The binder in this study covered a patch of strands and loops on a succinylglutamate desuccinylase/aspartoacylase family protein from Enterobacterales. The patch offered a tryptophan on a strand, a phenylalanine on one loop, and a leucine, proline and glutamate on another. The structures and binding outcomes described here all came from computation, and none was measured.

The target sequence: MRNLFAPSLINTASQPADPSLQVFIPAGGNLLSPGDGWFEPVVEIGDEVQAGDLAGWLHRLSEPEAIPQAIHFKVKGRVYSQRTFGATSQGNSLAVLVQNLSNKERS

The starting design, a 67-residue minibinder: MEELKKEYRKLYKEYKKVLKKVEASGALPAPGEEAPPDNPLVMKLNYIRNELIKLRRKILKAKKESN

Predicted starting complex, target first:
Amino acid sequence: MRNLFAPSLINTASQPADPSLQVFIPAGGNLLSPGDGWFEPVVEIGDEVQAGDLAGWLHRLSEPEAIPQAIHFKVKGRVYSQRTFGATSQGNSLAVLVQNLSNKERS
Amino acid sequence: MEELKKEYRKLYKEYKKVLKKVEASGALPAPGEEAPPDNPLVMKLNYIRNELIKLRRKILKAKKESN
């Protein structure tokens, strides 16, 4: 017999929730590393960012003279997740942004 | 300057060795997951990374002064 009070589905699927509580990943919201190195983030999960804001610094550790490369967000959003282990390869996700569904409807 | 770069490259080789050990141990987190904070190999990797960044600052300072 199934439990009538299974909370995981009630909170995410069965309620006519305020659209501002639902989120999506916008196009460009998965920030990818352009190469190998160590990523130093300058934002935290939950931060609101704009397109062009600094996301962090990619340190090309294989290159003794390379200055850190600035990595910028491509779209606005809220930081949903970010890479906590800084060693990265090209194409690895550095951060994932989300937007509220109400914001999508407005734009 | 060349002495600093030589030291840097030696330390980077050690960084790569420790990174391979972290990868082989299964301690490398998936994207979006946290690294184990107490793992000795991860701590050593982070220490070497910080030393590499310090050495690069010295190299870049020396390069700027030579210009």

Both binder helices met the target loop around Leu61, Pro64 and Glu65. The second helix also reached target Trp38, while the binder's connecting loop lay against target Phe85. Each round introduced mutations into the template, meaning the best binder up to that point.

## Round 1: Lys5→Asp + Arg56→Trp

In the first helix, Lys5 formed a salt bridge with target Glu65. In the second, Arg56 touched target Pro64 and hydrogen-bonded to His59 and the Ala66 backbone. The mutations were predicted to be strongly deleterious and were dropped.

No reliable bound arrangement emerged. Aspartate may have repelled target Glu65, and tryptophan may have crowded the loop.

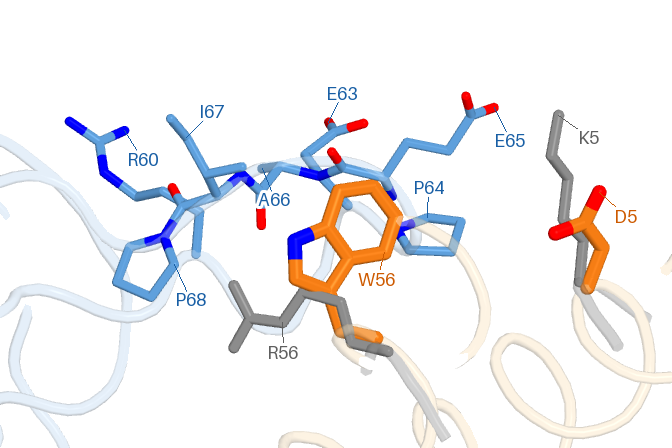
Arg56→Trp and Lys5→Asp are overlaid on the template's pose near target Pro64, Glu65 and Ala66, with old side chains gray, new ones orange and target residues blue. The close-ups each come from a single predicted structure, whose polar contacts are dashed; only those that persist from model to model count as bonds in the text.

## Round 2: Leu28→Met + Pro31→Phe + Arg49→Ala

In the binder's loop, Leu28 touched target Phe85 and Pro31 had no lasting partner. Arg49, in the second helix, lay against target Trp38. The variant came out ahead in the prediction and became the template.

Met28 and Ala49 kept those partners, while Phe31 reached target Ser93. Binder Tyr15, Leu45 and Asn46 gained contact with target Trp38, although binder Ile53 lost it. Removing the long arginine plausibly let its neighbors close around the tryptophan, but no mutation could be credited alone.

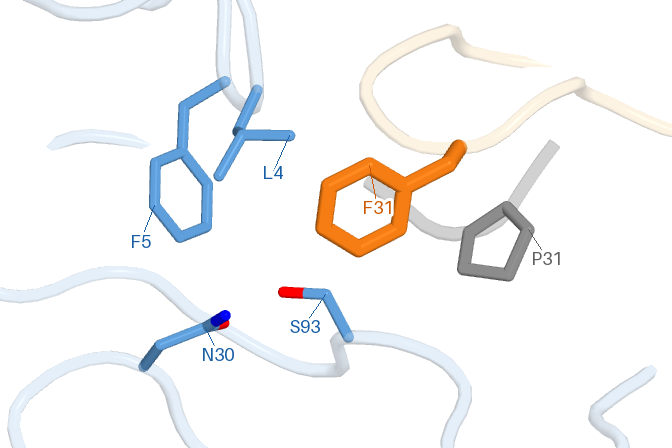
Pro31→Phe is shown near target Leu4, Phe5, Asn30 and Ser93, with the old binder overlaid on the new pose.

## Round 3: Tyr12→Val + Leu19→Ile

Along the first helix, Tyr12 rested on target Leu61 and Ser62, and Leu19 grazed target Ala87. The predicted effect was negative, so the template stayed.

Val12 kept only target Ser62, while Ile19 remained marginal. Uncovering target Leu61 may have contributed, though these β-branched replacements also tend to suit helices poorly.

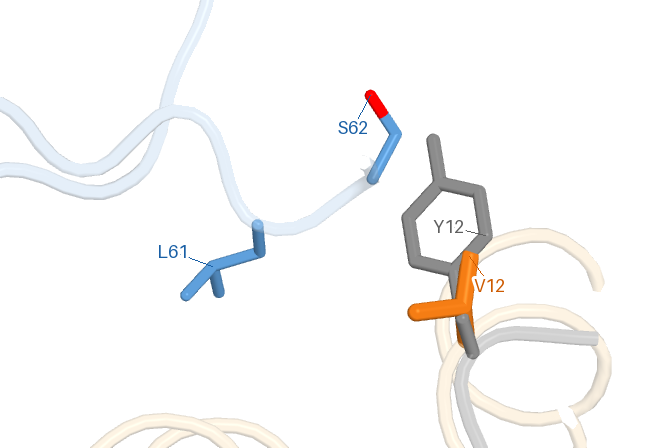
Tyr12→Val is shown beside target Leu61 and Ser62.

## Round 4: Tyr12→Thr + Arg56→Lys

Tyr12 again started on target Leu61 and Ser62. Arg56 now touched target Pro64 and Ala66 and hydrogen-bonded to the target backbone at Arg60 and Ala66. The pair was predicted to be neutral and was not kept.

Thr12 only brushed its partners, while Lys56 preserved arginine's contacts and added a bond to the target Glu63 backbone. Either the ring at binder position 12 was dispensable or lysine offset its loss.

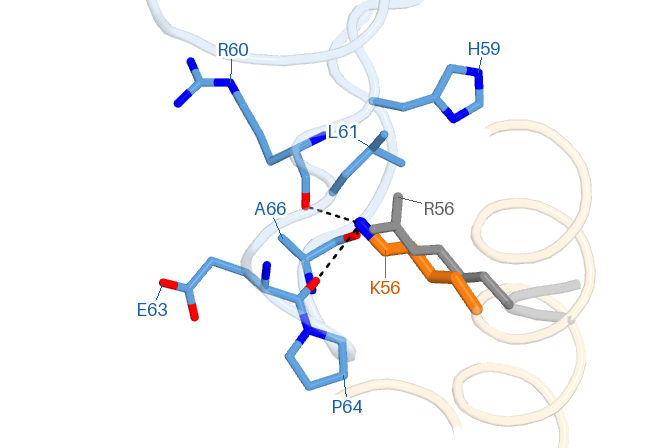
Arg56→Lys is shown among target Arg60, Glu63, Pro64 and Ala66.

## Round 5: Arg56→Ser + Leu60→Asn

Arg56 reached target Arg60, Pro64 and Ala66, while Leu60, a helical turn further along the binder, touched target Glu65. The mutations were predicted to stabilize the complex and were carried forward.

Ser56 hydrogen-bonded to the target Pro64 backbone, and Asn60 stayed against target Glu65. Short polar side chains may have suited this loop's exposed backbone and charge, even with fewer contacts.

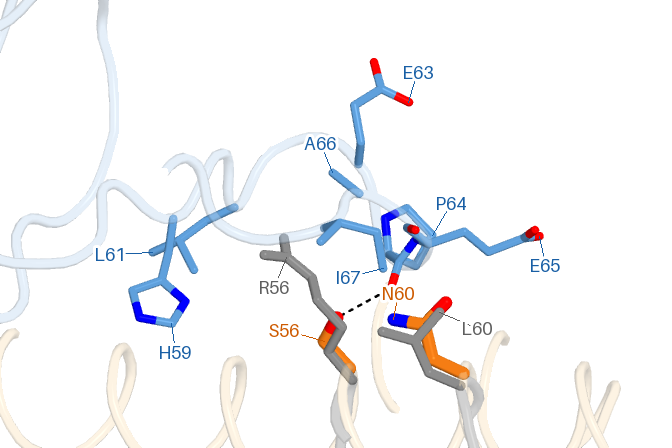
Arg56→Ser and Leu60→Asn are shown beside target Pro64, Glu65 and Ala66.

## Round 6: Tyr15→Phe + Phe31→Pro + Ala49→Arg

Tyr15, in the first helix, spanned target Trp38 and Leu61. Phe31 touched target Ser93, and Ala49 touched target Trp38. This variant was much less likely to bind, by the model, and was discarded.

Pro31 had no stable contact. Arg49 still met target Trp38, but binder Phe15 and Asn46 did not, and binder Leu52 left target Leu61. Restoring proline and arginine probably undid much of the fit gained in round 2.

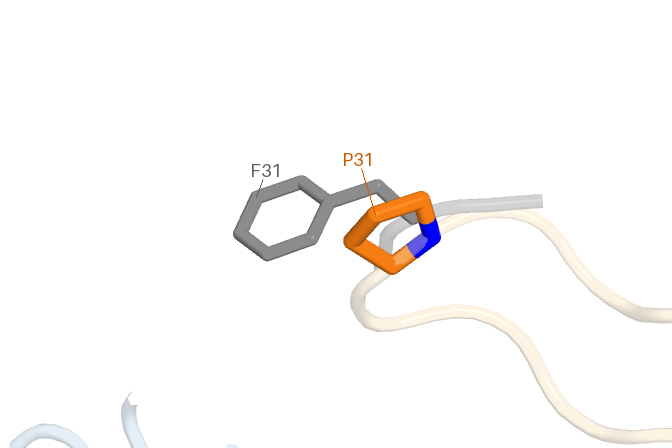
Phe31→Pro is shown with the old binder overlaid on the new pose and no target residue near enough to draw.

## Round 7: Gly32→His + Leu45→Tyr

Gly32, in the binder's loop, had no regular partner, while Leu45, in the second helix, bridged target Trp38 and Phe85. The variant came out behind in the prediction and was set aside.

His32 touched target Thr84 and bonded backbone to backbone with target Gln82, and Tyr45 added target Ala87. However, binder Tyr15 lost target Trp38, and binder Met28 lost target Phe85. The new contacts seemed to displace more valuable ones.

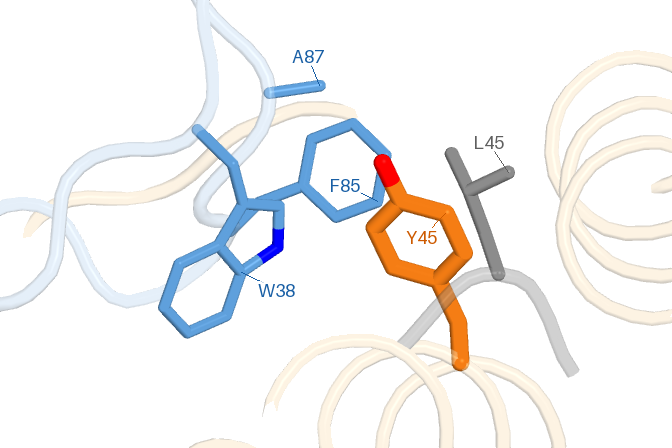
Leu45→Tyr is shown with target Trp38, Phe85 and Ala87.

## Round 8: Tyr15→Met + Ser56→Phe

Tyr15 contacted target Trp38 and Leu61, and Ser56 bonded to the target Pro64 backbone. The pair was predicted to destabilize the complex severely, leaving the template unchanged.

Met15 retained only target Leu61. Phe56 traded the hydrogen bond for contact with target Glu65, Ala66 and Pro68, and binder Asn60 lost its hold on Glu65. New bonds from binder Glu34 to target Thr84 apparently could not compensate.

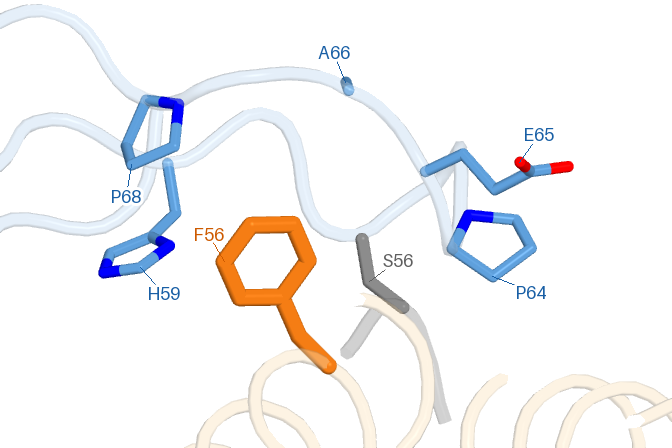
Ser56→Phe is shown near target Pro64, Glu65, Ala66 and Pro68.

## Round 9: Tyr15→Phe + Glu34→His

Tyr15 lay across target Trp38 and Leu61, while Glu34, in the binder's loop, skimmed target Thr84. The variant came out level in the prediction and was not adopted.

Phe15 kept both partners, His34 lightly touched target Ile45 and Thr84, and binder Ala35 lost target Phe85. The ring at binder position 15 therefore seemed to matter more than its hydroxyl.

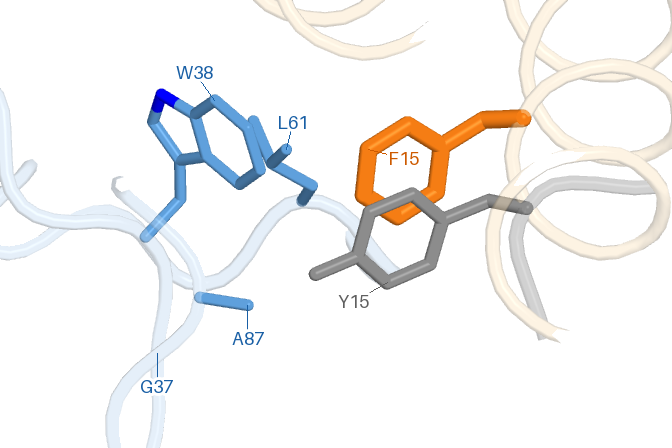
Tyr15→Phe is shown beside target Trp38 and Leu61.

## Round 10: Phe31→Pro + Ala49→Arg + Asn60→Leu

The original side chains touched target Ser93, Trp38 and Glu65, respectively. Returning these positions to their starting identities was predicted to be deleterious, and the template stood.

Arg49 and Leu60 kept their partners, but Pro31 lost target Ser93, and binder Tyr15 and Leu45 came away from target Trp38. As in round 6, arginine may have kept its neighbors off the tryptophan, although its effect could not be separated from proline's.

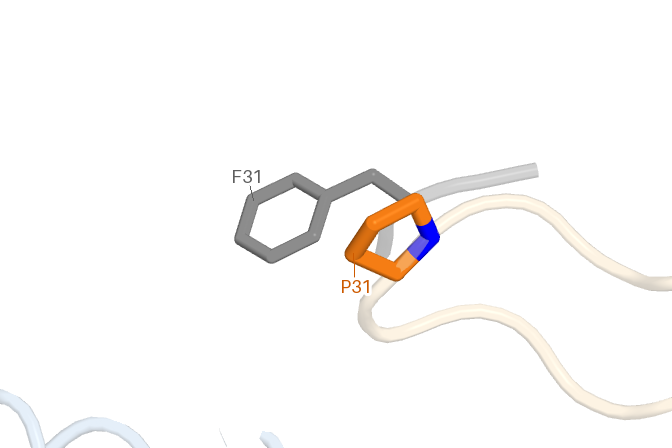
Phe31→Pro appears with the old binder placed on the new pose and no target residue within drawing distance.

## Round 11: Tyr8→Leu + Leu45→Tyr + Ala49→Leu

Tyr8, in the first helix, touched target Leu61, Glu63 and Pro64 and hydrogen-bonded to the Leu61 backbone. Leu45 met target Trp38 and Phe85, and Ala49 shared that tryptophan. The predicted effect was strongly negative, and nothing was kept.

Leu8 held only target Pro64. Tyr45 bonded to the target Gly86 backbone but left Trp38, as did binder Asn46, while Leu49 stayed on it. Binder Ser56 and Asn60 also lost their contacts. Extra bulk around the tryptophan may have unseated the second helix.

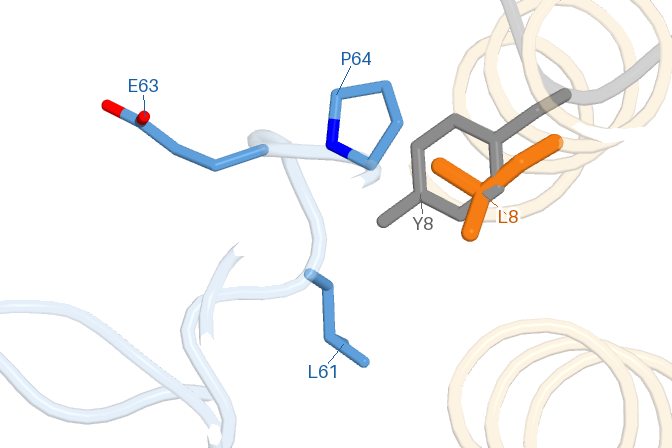
Tyr8→Leu is shown with target Leu61, Glu63 and Pro64.

## Round 12: Tyr8→Arg + Tyr15→Val + Phe31→Tyr

Tyr8 engaged target Leu61, Glu63 and Pro64, Tyr15 covered target Trp38 and Leu61, and Phe31 met target Ser93. The variant came out far behind in the prediction and was rejected.

The binder shifted, breaking the salt bridge from its Lys5 to target Glu65. Arg8 bonded to the target Pro64 backbone, Val15 lost target Trp38, and Tyr31 added target Arg83. Removing both rings from the first helix may have let it slip.

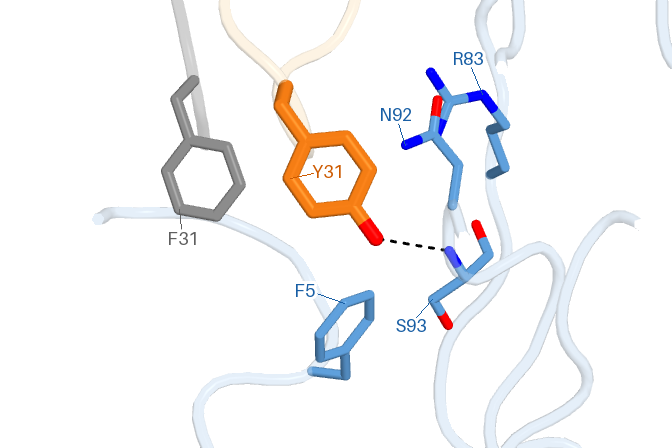
Phe31→Tyr is shown near target Phe5, Arg83, Asn92 and Ser93, with the old binder overlaid on the new pose.

## Round 13: Tyr8→Leu + Ile53→Gln

Tyr8 sat against target Leu61, Glu63 and Pro64, and Ile53, in the second helix, against target His59. By the model, the variant was far less likely to bind, so the template remained.

The binder could not be placed with confidence, leaving no contacts to explain the result. Losing a ring on one helix and a nonpolar side chain on the other may have loosened both.

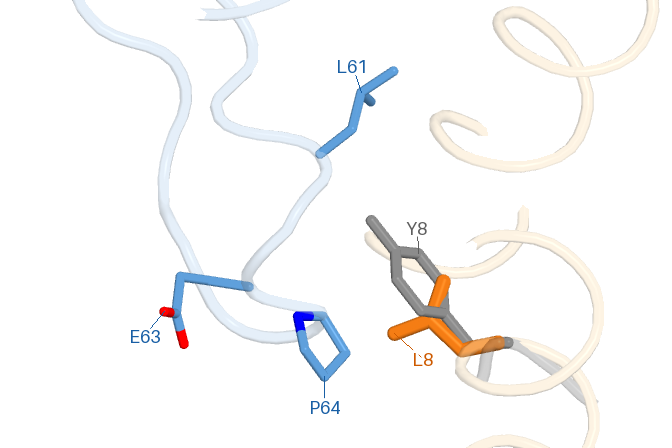
Tyr8→Leu is overlaid on the template's pose beside target Leu61, Glu63 and Pro64.

## Round 14: Phe31→Leu + Leu45→Ala + Asn60→Ser

Phe31 contacted target Ser93, Leu45 target Trp38 and Phe85, and Asn60 target Glu65. The mutations were predicted to destabilize the complex and were dropped.

Leu31 still reached its partner, but Ala45 lost target Trp38 and Ser60 scarcely met target Glu65. The smaller side chains probably filled the interface less well, despite new contacts from binder Leu19 and Ala35.

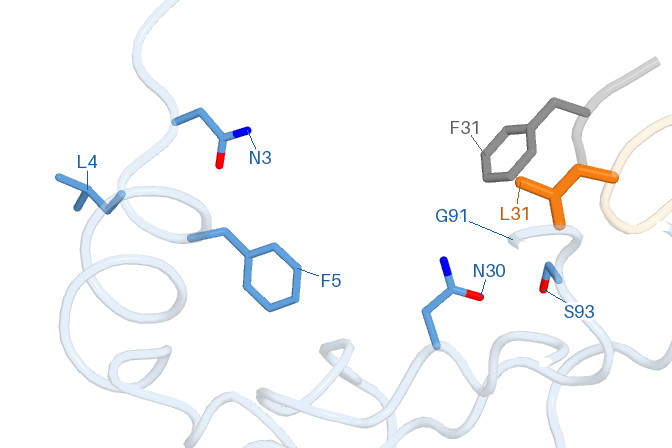
Phe31→Leu is shown near target Leu4, Phe5, Asn30 and Ser93.

## Round 15: Ala35→Phe + Ser56→Leu

Ala35, in the binder's loop, touched target Phe85, and Ser56 bonded to the target Pro64 backbone. The predicted effect was negative, and the template was retained.

Phe35 stayed on target Phe85, but binder Pro29 lost it. Leu56 touched target Pro64, Glu65 and Ala66 without the hydrogen bond, and binder Asn60 moved from target Glu65 to the Ala66 backbone. Each larger side chain may have displaced a neighbor.

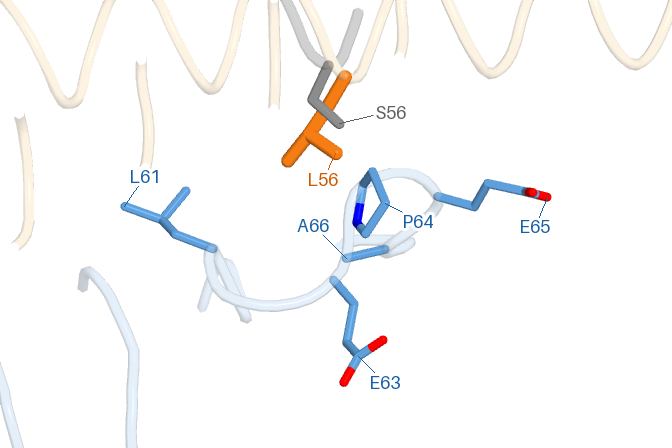
Ser56→Leu is shown beside target Pro64, Glu65 and Ala66.

## Round 16: Ile53→Tyr + Ser56→Ala

Ile53 rested on target His59, and Ser56 held the target Pro64 backbone. The pair was predicted to be neutral and was not carried forward.

Tyr53 reached target Trp38 as well as His59, and Ala56 touched target Pro64. The binder shifted, its loop gaining hydrogen bonds to target Arg83 and Ser93 as its Lys5 and Tyr8 lost contacts. Binder Glu23 also approached the similarly charged target Asp36. Gains and losses plausibly cancelled.

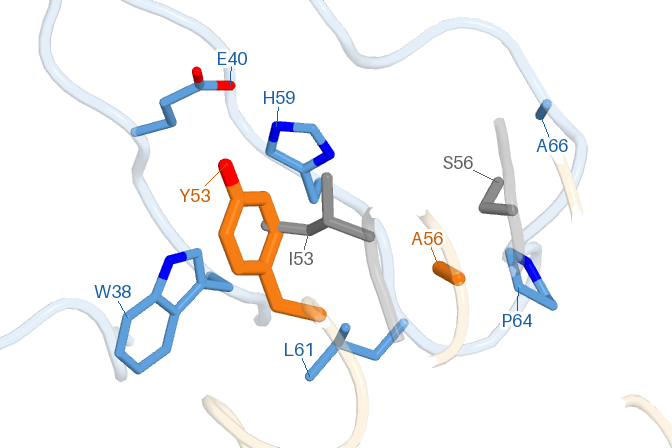
Ile53→Tyr and Ser56→Ala are shown with target Trp38, His59 and Pro64.

## Round 17: Tyr8→His + Lys58→Ile

Tyr8 touched target Leu61, Glu63 and Pro64 and bonded to the Leu61 backbone. Lys58, in the second helix, had no consistent target contact. The pair was predicted to be beneficial and became the template.

His8 kept only target Pro64, and Ile58 stayed off the interface. Binder Lys5 and Ile59 gained contact with that proline, and binder Asn60 bonded to the target Ala66 backbone. A smaller ring may have let the helices settle around the loop, though an indirect effect of Ile58 remained possible.

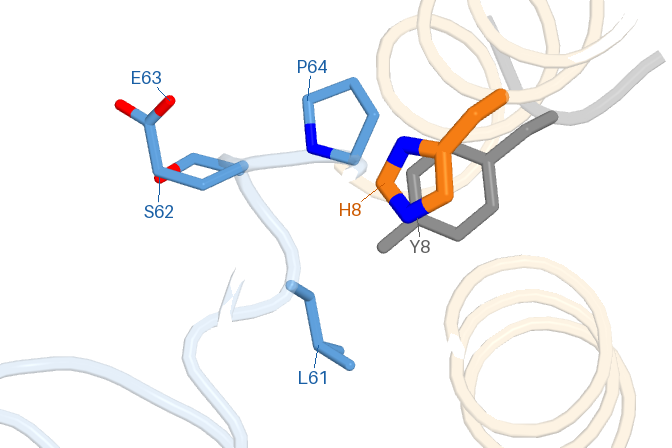
Tyr8→His is shown beside target Leu61, Ser62, Glu63 and Pro64.

## The resulting design

The best design overall came from round 17: MEELKKEHRKLYKEYKKVLKKVEASGAMPAFGEEAPPDNPLVMKLNYIANELIKLSRIINKAKKESN

It combined Tyr8→His + Leu28→Met + Pro31→Phe + Arg49→Ala + Arg56→Ser + Lys58→Ile + Leu60→Asn and came out far ahead of the start in the prediction. In its confidently modelled interface, binder Phe31 lay against target Ser81 through Arg83 and Ser93 through Val96.

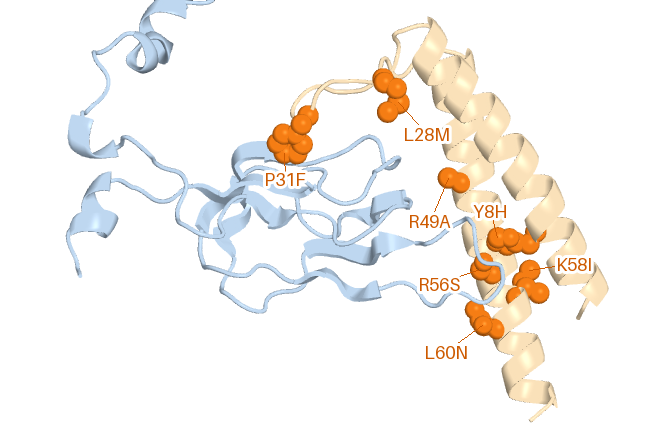
The whole final complex is shown with the target pale blue, the binder pale orange and side chains that differ from the start as orange spheres.

## What this target wants from a binder

The predictions favored close, largely nonpolar cover over target Trp38, Leu61 and Phe85. On the binder, that meant an aromatic ring at position 15, leucine at 45 and a small alanine at 49, with Val22, Met28, Pro29 and Ala35 around the target's phenylalanine. Binder Phe31 extended the interface toward target Ser93, though its contribution was never isolated.

At the target loop around Pro64 and Glu65, the predictions favored short polar residues at binder positions 56 and 60 and a ring at 8, where histidine served in the best design. Binder Lys5 and Lys63 supplied salt bridges to the glutamate.

Because mutations always came in groups, the warnings are inferences. The predictions went against binders with bulky hydrophobic residues at 56, larger residues at 49, tyrosine or alanine at 45, nonaromatic residues at 8 or 15, or a negative charge at 5. Added contacts did not help when they came with less cover on target Trp38.